# Fitting a minibinder to carbon monoxide dehydrogenase subunit G

The surface this binder covers is a largely nonpolar stretch of helix and loop, with neighboring strand residues and a few arginines along its border. It belongs to carbon monoxide dehydrogenase subunit G from Rubellimicrobium. The binder, an 84-residue miniprotein, meets it with its second and third helices.

Target sequence: MHLTGEQFIAAPPQRVWEALIDPGLLAPLIPGCRSMSGNPASGYDIVAERSVAGVEVSMTGRIDLSDIRPGEGVRLHASGEAGRFGAARGTARIVLMPEKEGEREGTRLGWDLEAQTEGLLATFPRLVVESVARRVAHGFVERFAAAIEGREARRGWLSRLKGR

Starting binder: MSPAEERREALLDLLREEFARRGADRFDSYEDFAAEYVELAMEIIAEILRDHPDVDELELYAVQGDVYDEYREYYEEKERRANQ

The predicted pose of the binder on its target:
């Protein structure tokens, strides 16, 4: 399946990039995340657990990066396994473009995702899987943007406090 | 009708009953139904397996898509009528 989207983030591209590669910021945004470790050079390992239909399901994930352009973009290669429910794999292209919204300095984050599923997950109709994946991708990017914008607002508050 | 076809219809009837019991026809839109479908189907299949331990999980997953298609058609027709 193939999905695309865009999101404005009220932060400079450098700060968006720093968040994009930071497992400490990303891990809380992943539902059920138990751990996320790694760096841009080595890639990332993710472990999560979720309750699905009353059964605890352990999930593991792997993300490798290529075509790394700090502050500008990156290509992701991801795979994940969810026990007897199967596996998923995909690639994504992320692009960061400077953009102002009024007087606010910001970043237009664009993403282009291709993915496929295997196992029991692959028994679901394609349109259903696409609908779920779209909601998950948009939801994650929205939480990502909110996390970054929250940090920017906190810095502004602290700066004004110190300046008085 | 072959024994395999009879078994498939029986599994389909079990699924239809559970989707109806859980109000699968009462989502606000097709998009809301589709977004919830995976978890709903997994929950229903788990319940059927608890009540019918002789039923194969893979068989249930193989036939559930027919129920999805029935509800997709239901929501598409409902939306056509709303747009008159």
């Amino acid at each position: 399946m193939h999905l695309t989207g865009e999101q404005f983030i009220a932060a400079p591209p450098q700060r968006v990039w720093e968040a994009l590669i930071d497992p400490g910021l990303l891990a809380p945004l992943i539902p059920g995340c138990r751990s996320m470790s790694g760096n841009p050079a080595s890639g990332y390992d993710i472990v999560a657990e979720r309750s699905v239909a009353g059964v605890e399901v352990s999930m593991t994930g792997r993300i490798d990066l290529s075509d790394i352009r700090p502050g500008e973009g990156v290509r992701l290669h991801a795979s994940g396994e969810a026990g007897r429910f199967g596996a998923a794999r995909g690639t994504a292209r992320i692009v960061l473009m400077p953009e102002k919204e009024g007087e606010r300095e910001g970043t237009r984050l664009g993403w282009d995702l291709e993915a496929q599923t295997e196992g029991l997950l692959a028994t679901f109709p394609r349109l259903v899987v696409e609908s779920v994946a779209r909601r998950v991708a948009h939801g994650f990017v929205e939480r990502f943007a909110a996390a970054i914008e929250g940090r920017e607002a906190r810095r502004g508050w602290l700066s004004r406090l110190k300046g008085r | 009708m072959s024994p395999a076809e009879e078994r498939r219809e029986a599994l389909l009837d079990l699924l239809r009953e559970e989707f109806a019991r859980r109000g699968a026809d009462r989502f606000d839109s097709y998009e809301d139904f589709a977004a919830e479908y995976v978890e709903l189907a997994m929950e229903i299949i788990a319940e059927i397996l608890r009540d019918h331990p002789d039923v194969d999980e893979l068989e249930l997953y193989a036939v559930q898509g027919d129920v999805y298609d029935e509800y997709r058609e239901y929501y598409e027709e409902k939306e056509r009528r709303a747009n008159q």

All the structures here are computer models, and every effect on binding is predicted from them rather than measured. Each mutant is built on the best design so far, called the reference, and compared with it. Substitutions always refer to the binder.

## The nonpolar face and the edge at target R84

Problem: Might Y37H/M42V/Q64H be expected to bind more poorly than the starting design?

Solution: Yes, poorer binding is expected. In the reference, binder Y37 rests against target F124 and V128, binder M42 against target V52 and F85, and binder Q64 hydrogen-bonds to the backbone of target T123. The mutant cannot be placed reliably, and any of the three substitutions could be responsible.

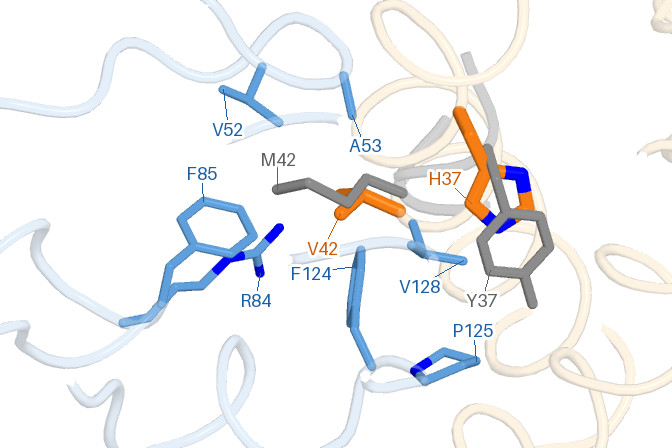
M42V and Y37H near target V52, F85, F124 and V128, with old side chains gray, new ones orange and target residues blue. Only one of the repeated predictions is pictured each time, with dashes for its possible hydrogen bonds; the description keeps to bonds found in a majority of the models.

Problem: Does A35W/E57V/Y68F make this a better binder?

Solution: No, it is predicted to be about the same, so the reference stays. Valine cannot keep binder E57's salt bridge to target R84, while phenylalanine retains the ring that binder Y68 lays on target P125 and V128. Tryptophan adds bulk where binder A35 grazes target S131, V132 and R135. Gains might offset losses, but the modelled arrangement is too uncertain to tell.

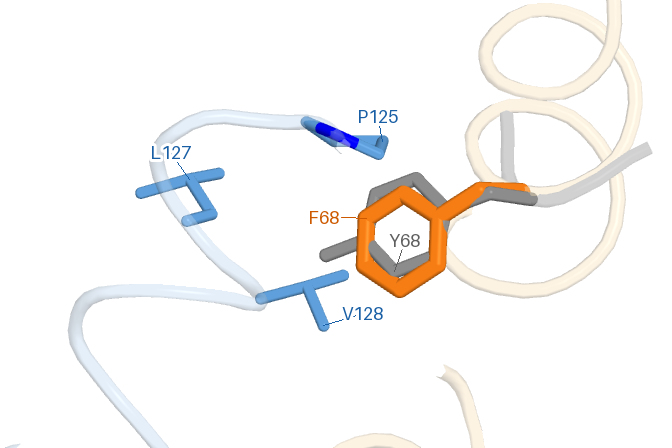
Y68F beside target P125, L127 and V128.

Problem: Should A41E/E57F/Q64R go into affinity maturation?

Solution: No; it is predicted to undermine binding. Binder A41 and Q64 both lie by target F124, so the mutant may bring two charges up to a nonpolar ring. It also removes the acid that pairs with target R84. With no dependable model of the complex, these remain possible causes.

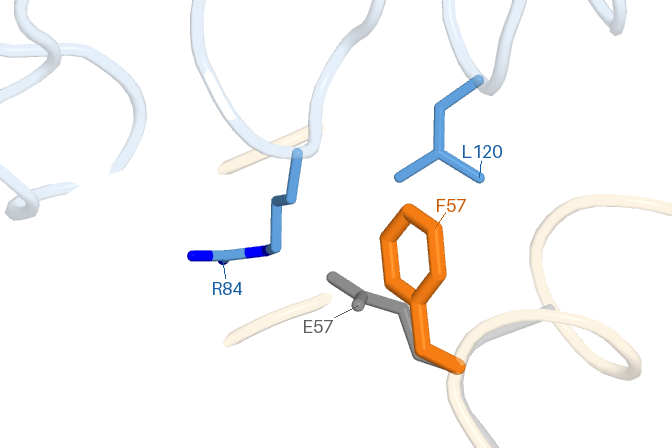
E57F, overlaid on the reference pose, with target R84 and L120.

Problem: With E57Y alone, does the binder become less sticky?

Solution: Yes, less sticky, by prediction. Binder E57 pairs with target R84 and leans on target L120. Tyrosine's placement is unresolved, but it lacks the negative charge and adds a bulky ring. Since valine here is tolerated alongside other substitutions, the salt bridge looks useful without being indispensable.

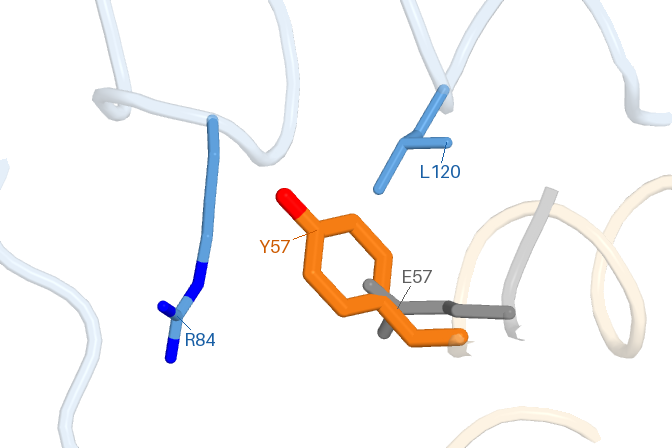
E57Y beside target R84 and L120.

Problem: Might Y37F/M42A/Y68F be expected to weaken binding?

Solution: Yes, weaker binding is expected. Both binder tyrosines lose their hydroxyls, and alanine removes most of the side chain that reaches target V52 and F85. Lost nonpolar contact is a plausible cause, although no clear binding mode emerges and the substitutions are not separated.

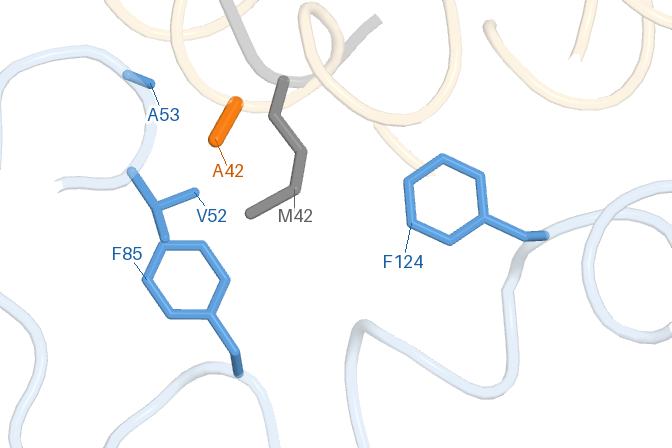
M42A, overlaid on the reference pose, with target V52, A53, F85 and F124.

Problem: Does Y61E improve the binder?

Solution: No, the prediction is a worse one. Binder Y61 spreads its ring over target L120, T123 and F124. The model cannot settle the mutant's position, but a charged glutamate is probably a poor replacement on this mostly greasy surface.

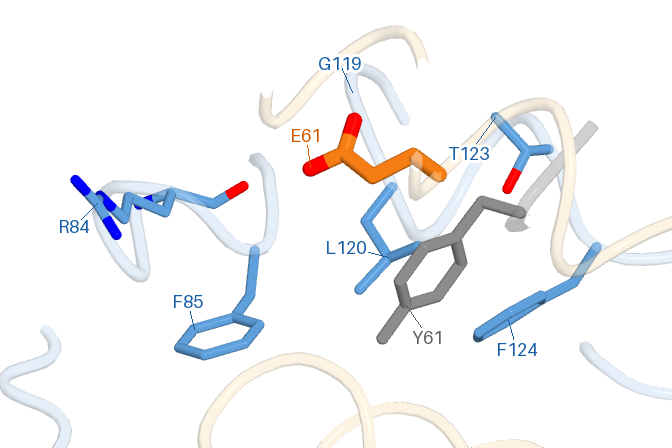
Y61E with target L120, T123 and F124.

## The flank at target R135

Problem: Should E36D/Y68F/K78R be taken into affinity maturation?

Solution: Yes; it is predicted to boost binding and becomes the reference. Binder E36 has no stable partner, whereas the shorter D36 forms a salt bridge with target R135. Binder F68 keeps the tyrosine's contacts with target P125 and V128, and position 78 makes no lasting contact before or after. The salt bridge is an appealing explanation, but it is not tested alone.

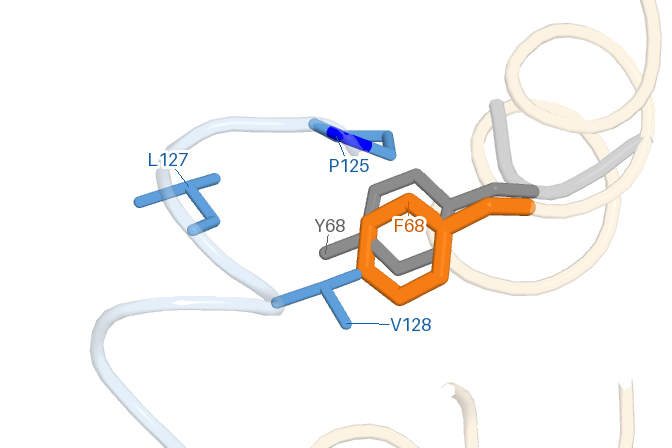
Y68F with target P125, L127 and V128.

Problem: With A35T/D36M/L58D, does the binder lose stickiness?

Solution: No, it is modelled as about equally sticky, and the reference stays. Binder M36 gives up the salt bridge to target R135, and binder T35 still touches that arginine but loses a backbone hydrogen bond to it. Meanwhile, binder position 58 trades contact with target L120 for a salt bridge to target R84. The changes at the two edges may cancel.

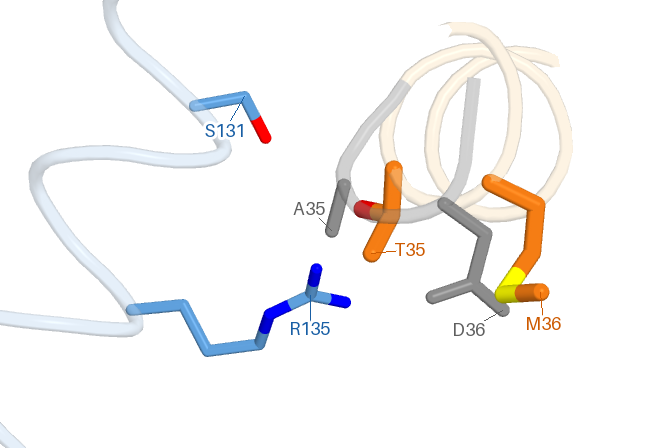
A35T and D36M near target S131 and R135.

## Around target F124, P125 and V128

Problem: Might Y37H by itself be expected to bind more poorly?

Solution: Yes, far poorer binding is expected. Binder Y37 covers target F124 and V128, and with histidine there the complex has no trustworthy geometry. A smaller, more polar ring probably cannot cover these nonpolar side chains as well.

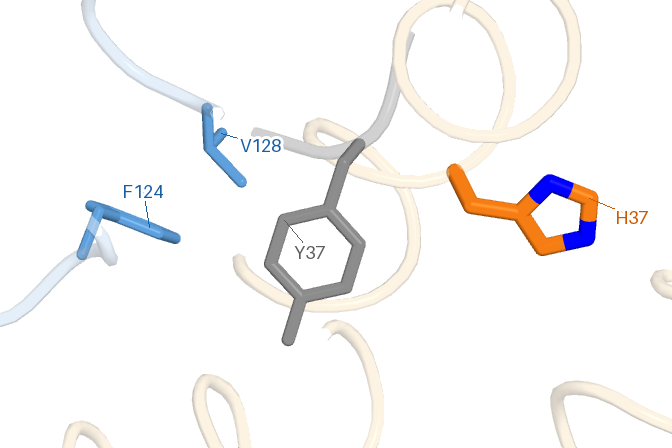
Y37H, overlaid on the reference pose, with target F124 and V128.

Problem: Does F68Q make for a better binder?

Solution: No, a far worse one is predicted. Tyrosine and phenylalanine at binder position 68 both sit against target P125 and V128, while the glutamine mutant finds no convincing fit. Aromatic faces stack well on proline, which suggests that the ring is what matters.

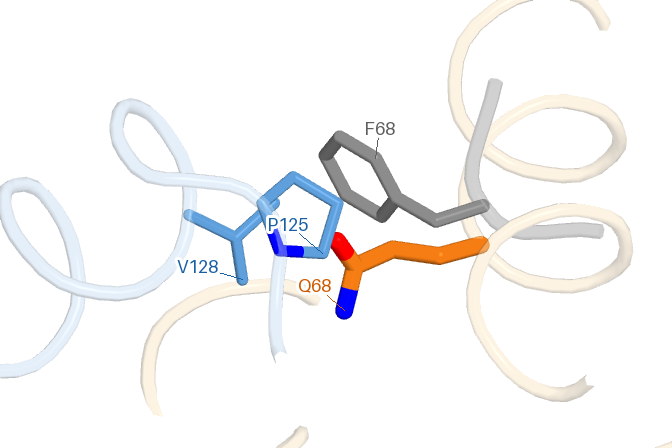
F68Q beside target P125 and V128.

Problem: Does Y37M belong in an affinity-maturation round?

Solution: No; it is predicted to undermine binding severely. Methionine is nonpolar, yet the model no longer places the binder with confidence. Taken with the histidine result, this suggests that target F124 and V128 favor a broad, rigid ring over a flexible chain or a small polar ring.

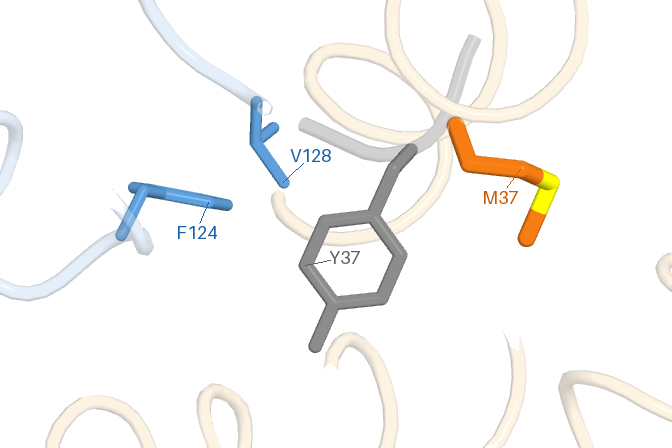
Y37M beside target F124 and V128.

Problem: With Q64N, is the binder less sticky toward the target?

Solution: Yes, it is computed to be less sticky. Binder Q64 hydrogen-bonds to the backbone of target T123 and lies against target F124. Asparagine keeps the amide but is one carbon shorter, so it may fall short of that backbone, though its actual position is uncertain.

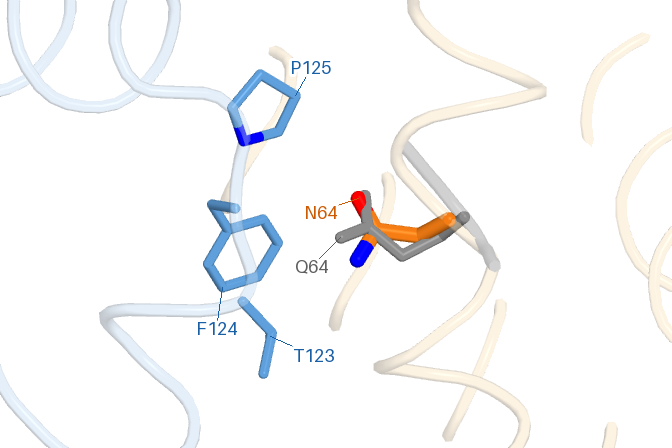
Q64N with target T123, F124 and P125.

Problem: Would A35W/V38I/Q64Y be expected to bind more poorly?

Solution: Yes, much poorer binding is expected. All three side chains grow: binder position 35 beside target R135, position 38 against target F124 and V132, and position 64 at target T123. Crowding or loss of the glutamine's hydrogen bond could be the cause, but there is no reliable structure to distinguish them. A35W also appears in an earlier neutral mutant, so it cannot simply be blamed.

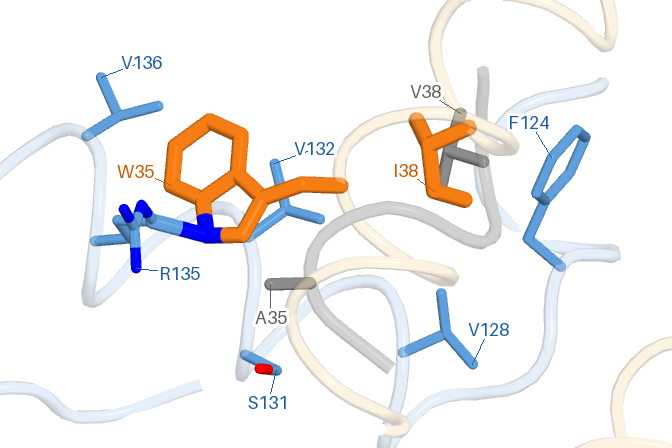
V38I and A35W near target F124, S131, V132 and R135.

Problem: Does Q64T give a better binder?

Solution: No, it is predicted to be far worse. Threonine can hydrogen-bond, but it is short and branched, and the mutant has no well-defined placement. As with asparagine, the likely lesson is that polarity is of little use without the reach to meet the backbone of target T123.

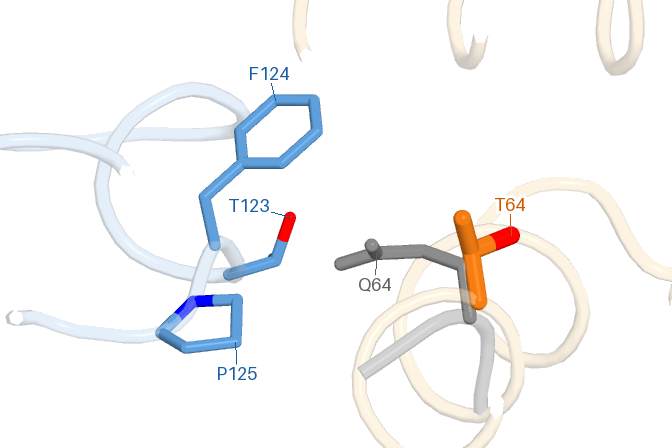
Q64T, overlaid on the reference pose, with target T123, F124 and P125.

## Target L120 and the patch from V52 to V132

Problem: Should L58A go into affinity maturation?

Solution: Yes; it is predicted to strengthen binding and becomes the reference. Binder L58 presses on target L120, whereas alanine only brushes it, and neighboring binder E57 gains packing against target R84. Trimming the leucine may let this edge settle differently, though the contacts explain the gain only in part.

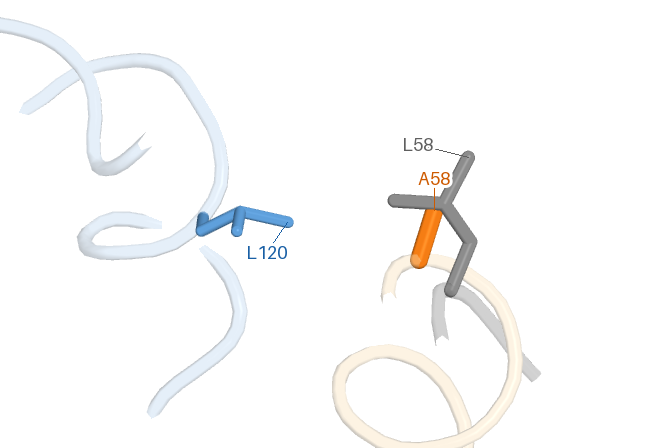
L58A beside target L120.

Problem: With V38L/M42I/A58Y, does the binder become less sticky?

Solution: No, it is predicted to be stickier, and all three substitutions carry forward. Binder L38 keeps the contacts with target F124 and V132. Binder I42 meets target V52 and F85, where the reference's methionine meets V55 and F85. Binder Y58 restores packing on target L120, so small size is evidently no requirement there.

Elsewhere, binder F68 gains target L127, while binder E57 loses its packing on target R84 and binder Y61 loses a backbone hydrogen bond to target T123. A better overall nonpolar fit may outweigh those losses.

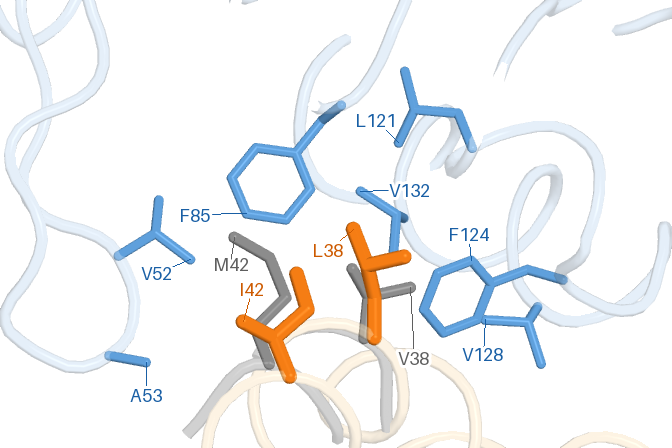
M42I and V38L with target V52, F85, F124 and V132.

Problem: Might Y37H/L38V/I42V be expected to bind less well?

Solution: Yes, far weaker binding is expected. Three binder side chains shrink along the surface formed by target V52, F85, F124, V128 and V132, and no credible docking remains. Y37H is very damaging alone in an earlier reference, so this says little about the two valines.

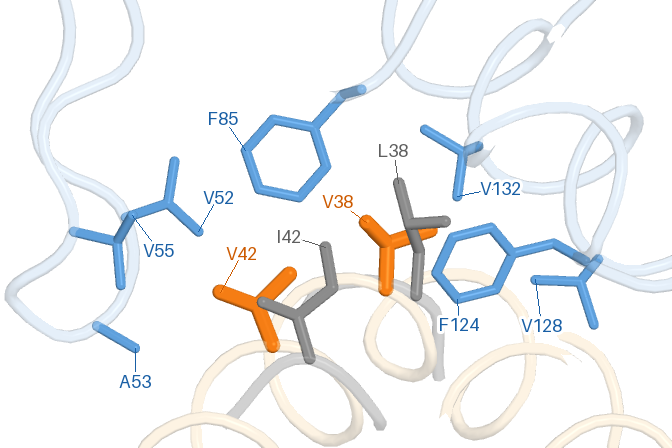
I42V and L38V with target V52, F85, F124 and V132.

Problem: Does Y30L/L38M/E43D make this a better binder?

Solution: Yes, it is predicted to, and it becomes the reference. Binder L30 settles against target L127, which the tyrosine only skims. Binder M38 keeps target F124 and V132 and also reaches L121 and V128, perhaps because an unbranched chain follows the surface more easily. Binder D43 touches target A53 as the glutamate does. The added nonpolar contact is a reasonable explanation, but no substitution is isolated.

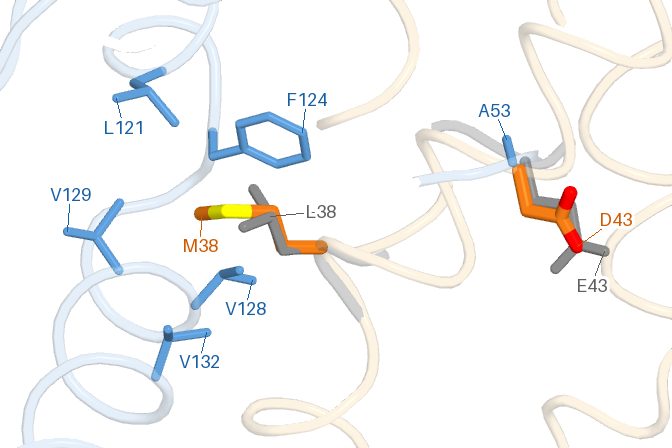
L38M and E43D with target A53, L121, F124, V128 and V132.

## The whole interface

That last mutant is the best design overall, predicted to bind far better than the start, and its interface is modelled with confidence. It carries Y30L/E36D/V38M/M42I/E43D/L58Y/Y68F/K78R.

Final binder: MSPAEERREALLDLLREEFARRGADRFDSLEDFAADYMELAIDIIAEILRDHPDVDEYELYAVQGDVFDEYREYYEERERRANQ

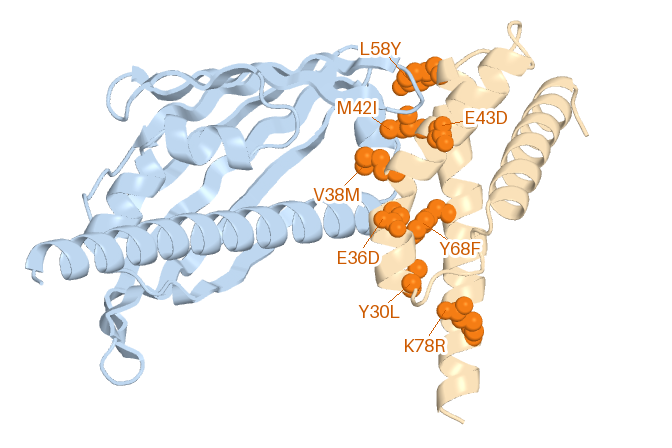
The final complex, with the target pale blue, the binder pale orange and side chains that differ from the start as orange spheres.

The predictions favor a binder that surrounds target F124, P125 and V128 with aromatic rings: tyrosine at binder positions 37 and 61, and phenylalanine or tyrosine at 68. They also favor glutamine at binder position 64, long enough to reach the backbone of target T123. Single substitutions support the importance of all four positions.

Around that center, the favored designs use nonpolar binder side chains: M38 among target L121, F124, V128 and V132, I42 on target V52 and F85, and L30 on target L127. These arrive in combinations, so their individual value is less certain. At the edges, binder acids E31, D36 and E57 pair with target R134, R135 and R84, respectively, while binder position 58 accepts quite different side chains.

The predictions argue against histidine or methionine at binder position 37, replacing the rings at 61 or 68 with polar chains, shortening the glutamine at 64, and putting an aromatic ring at 57.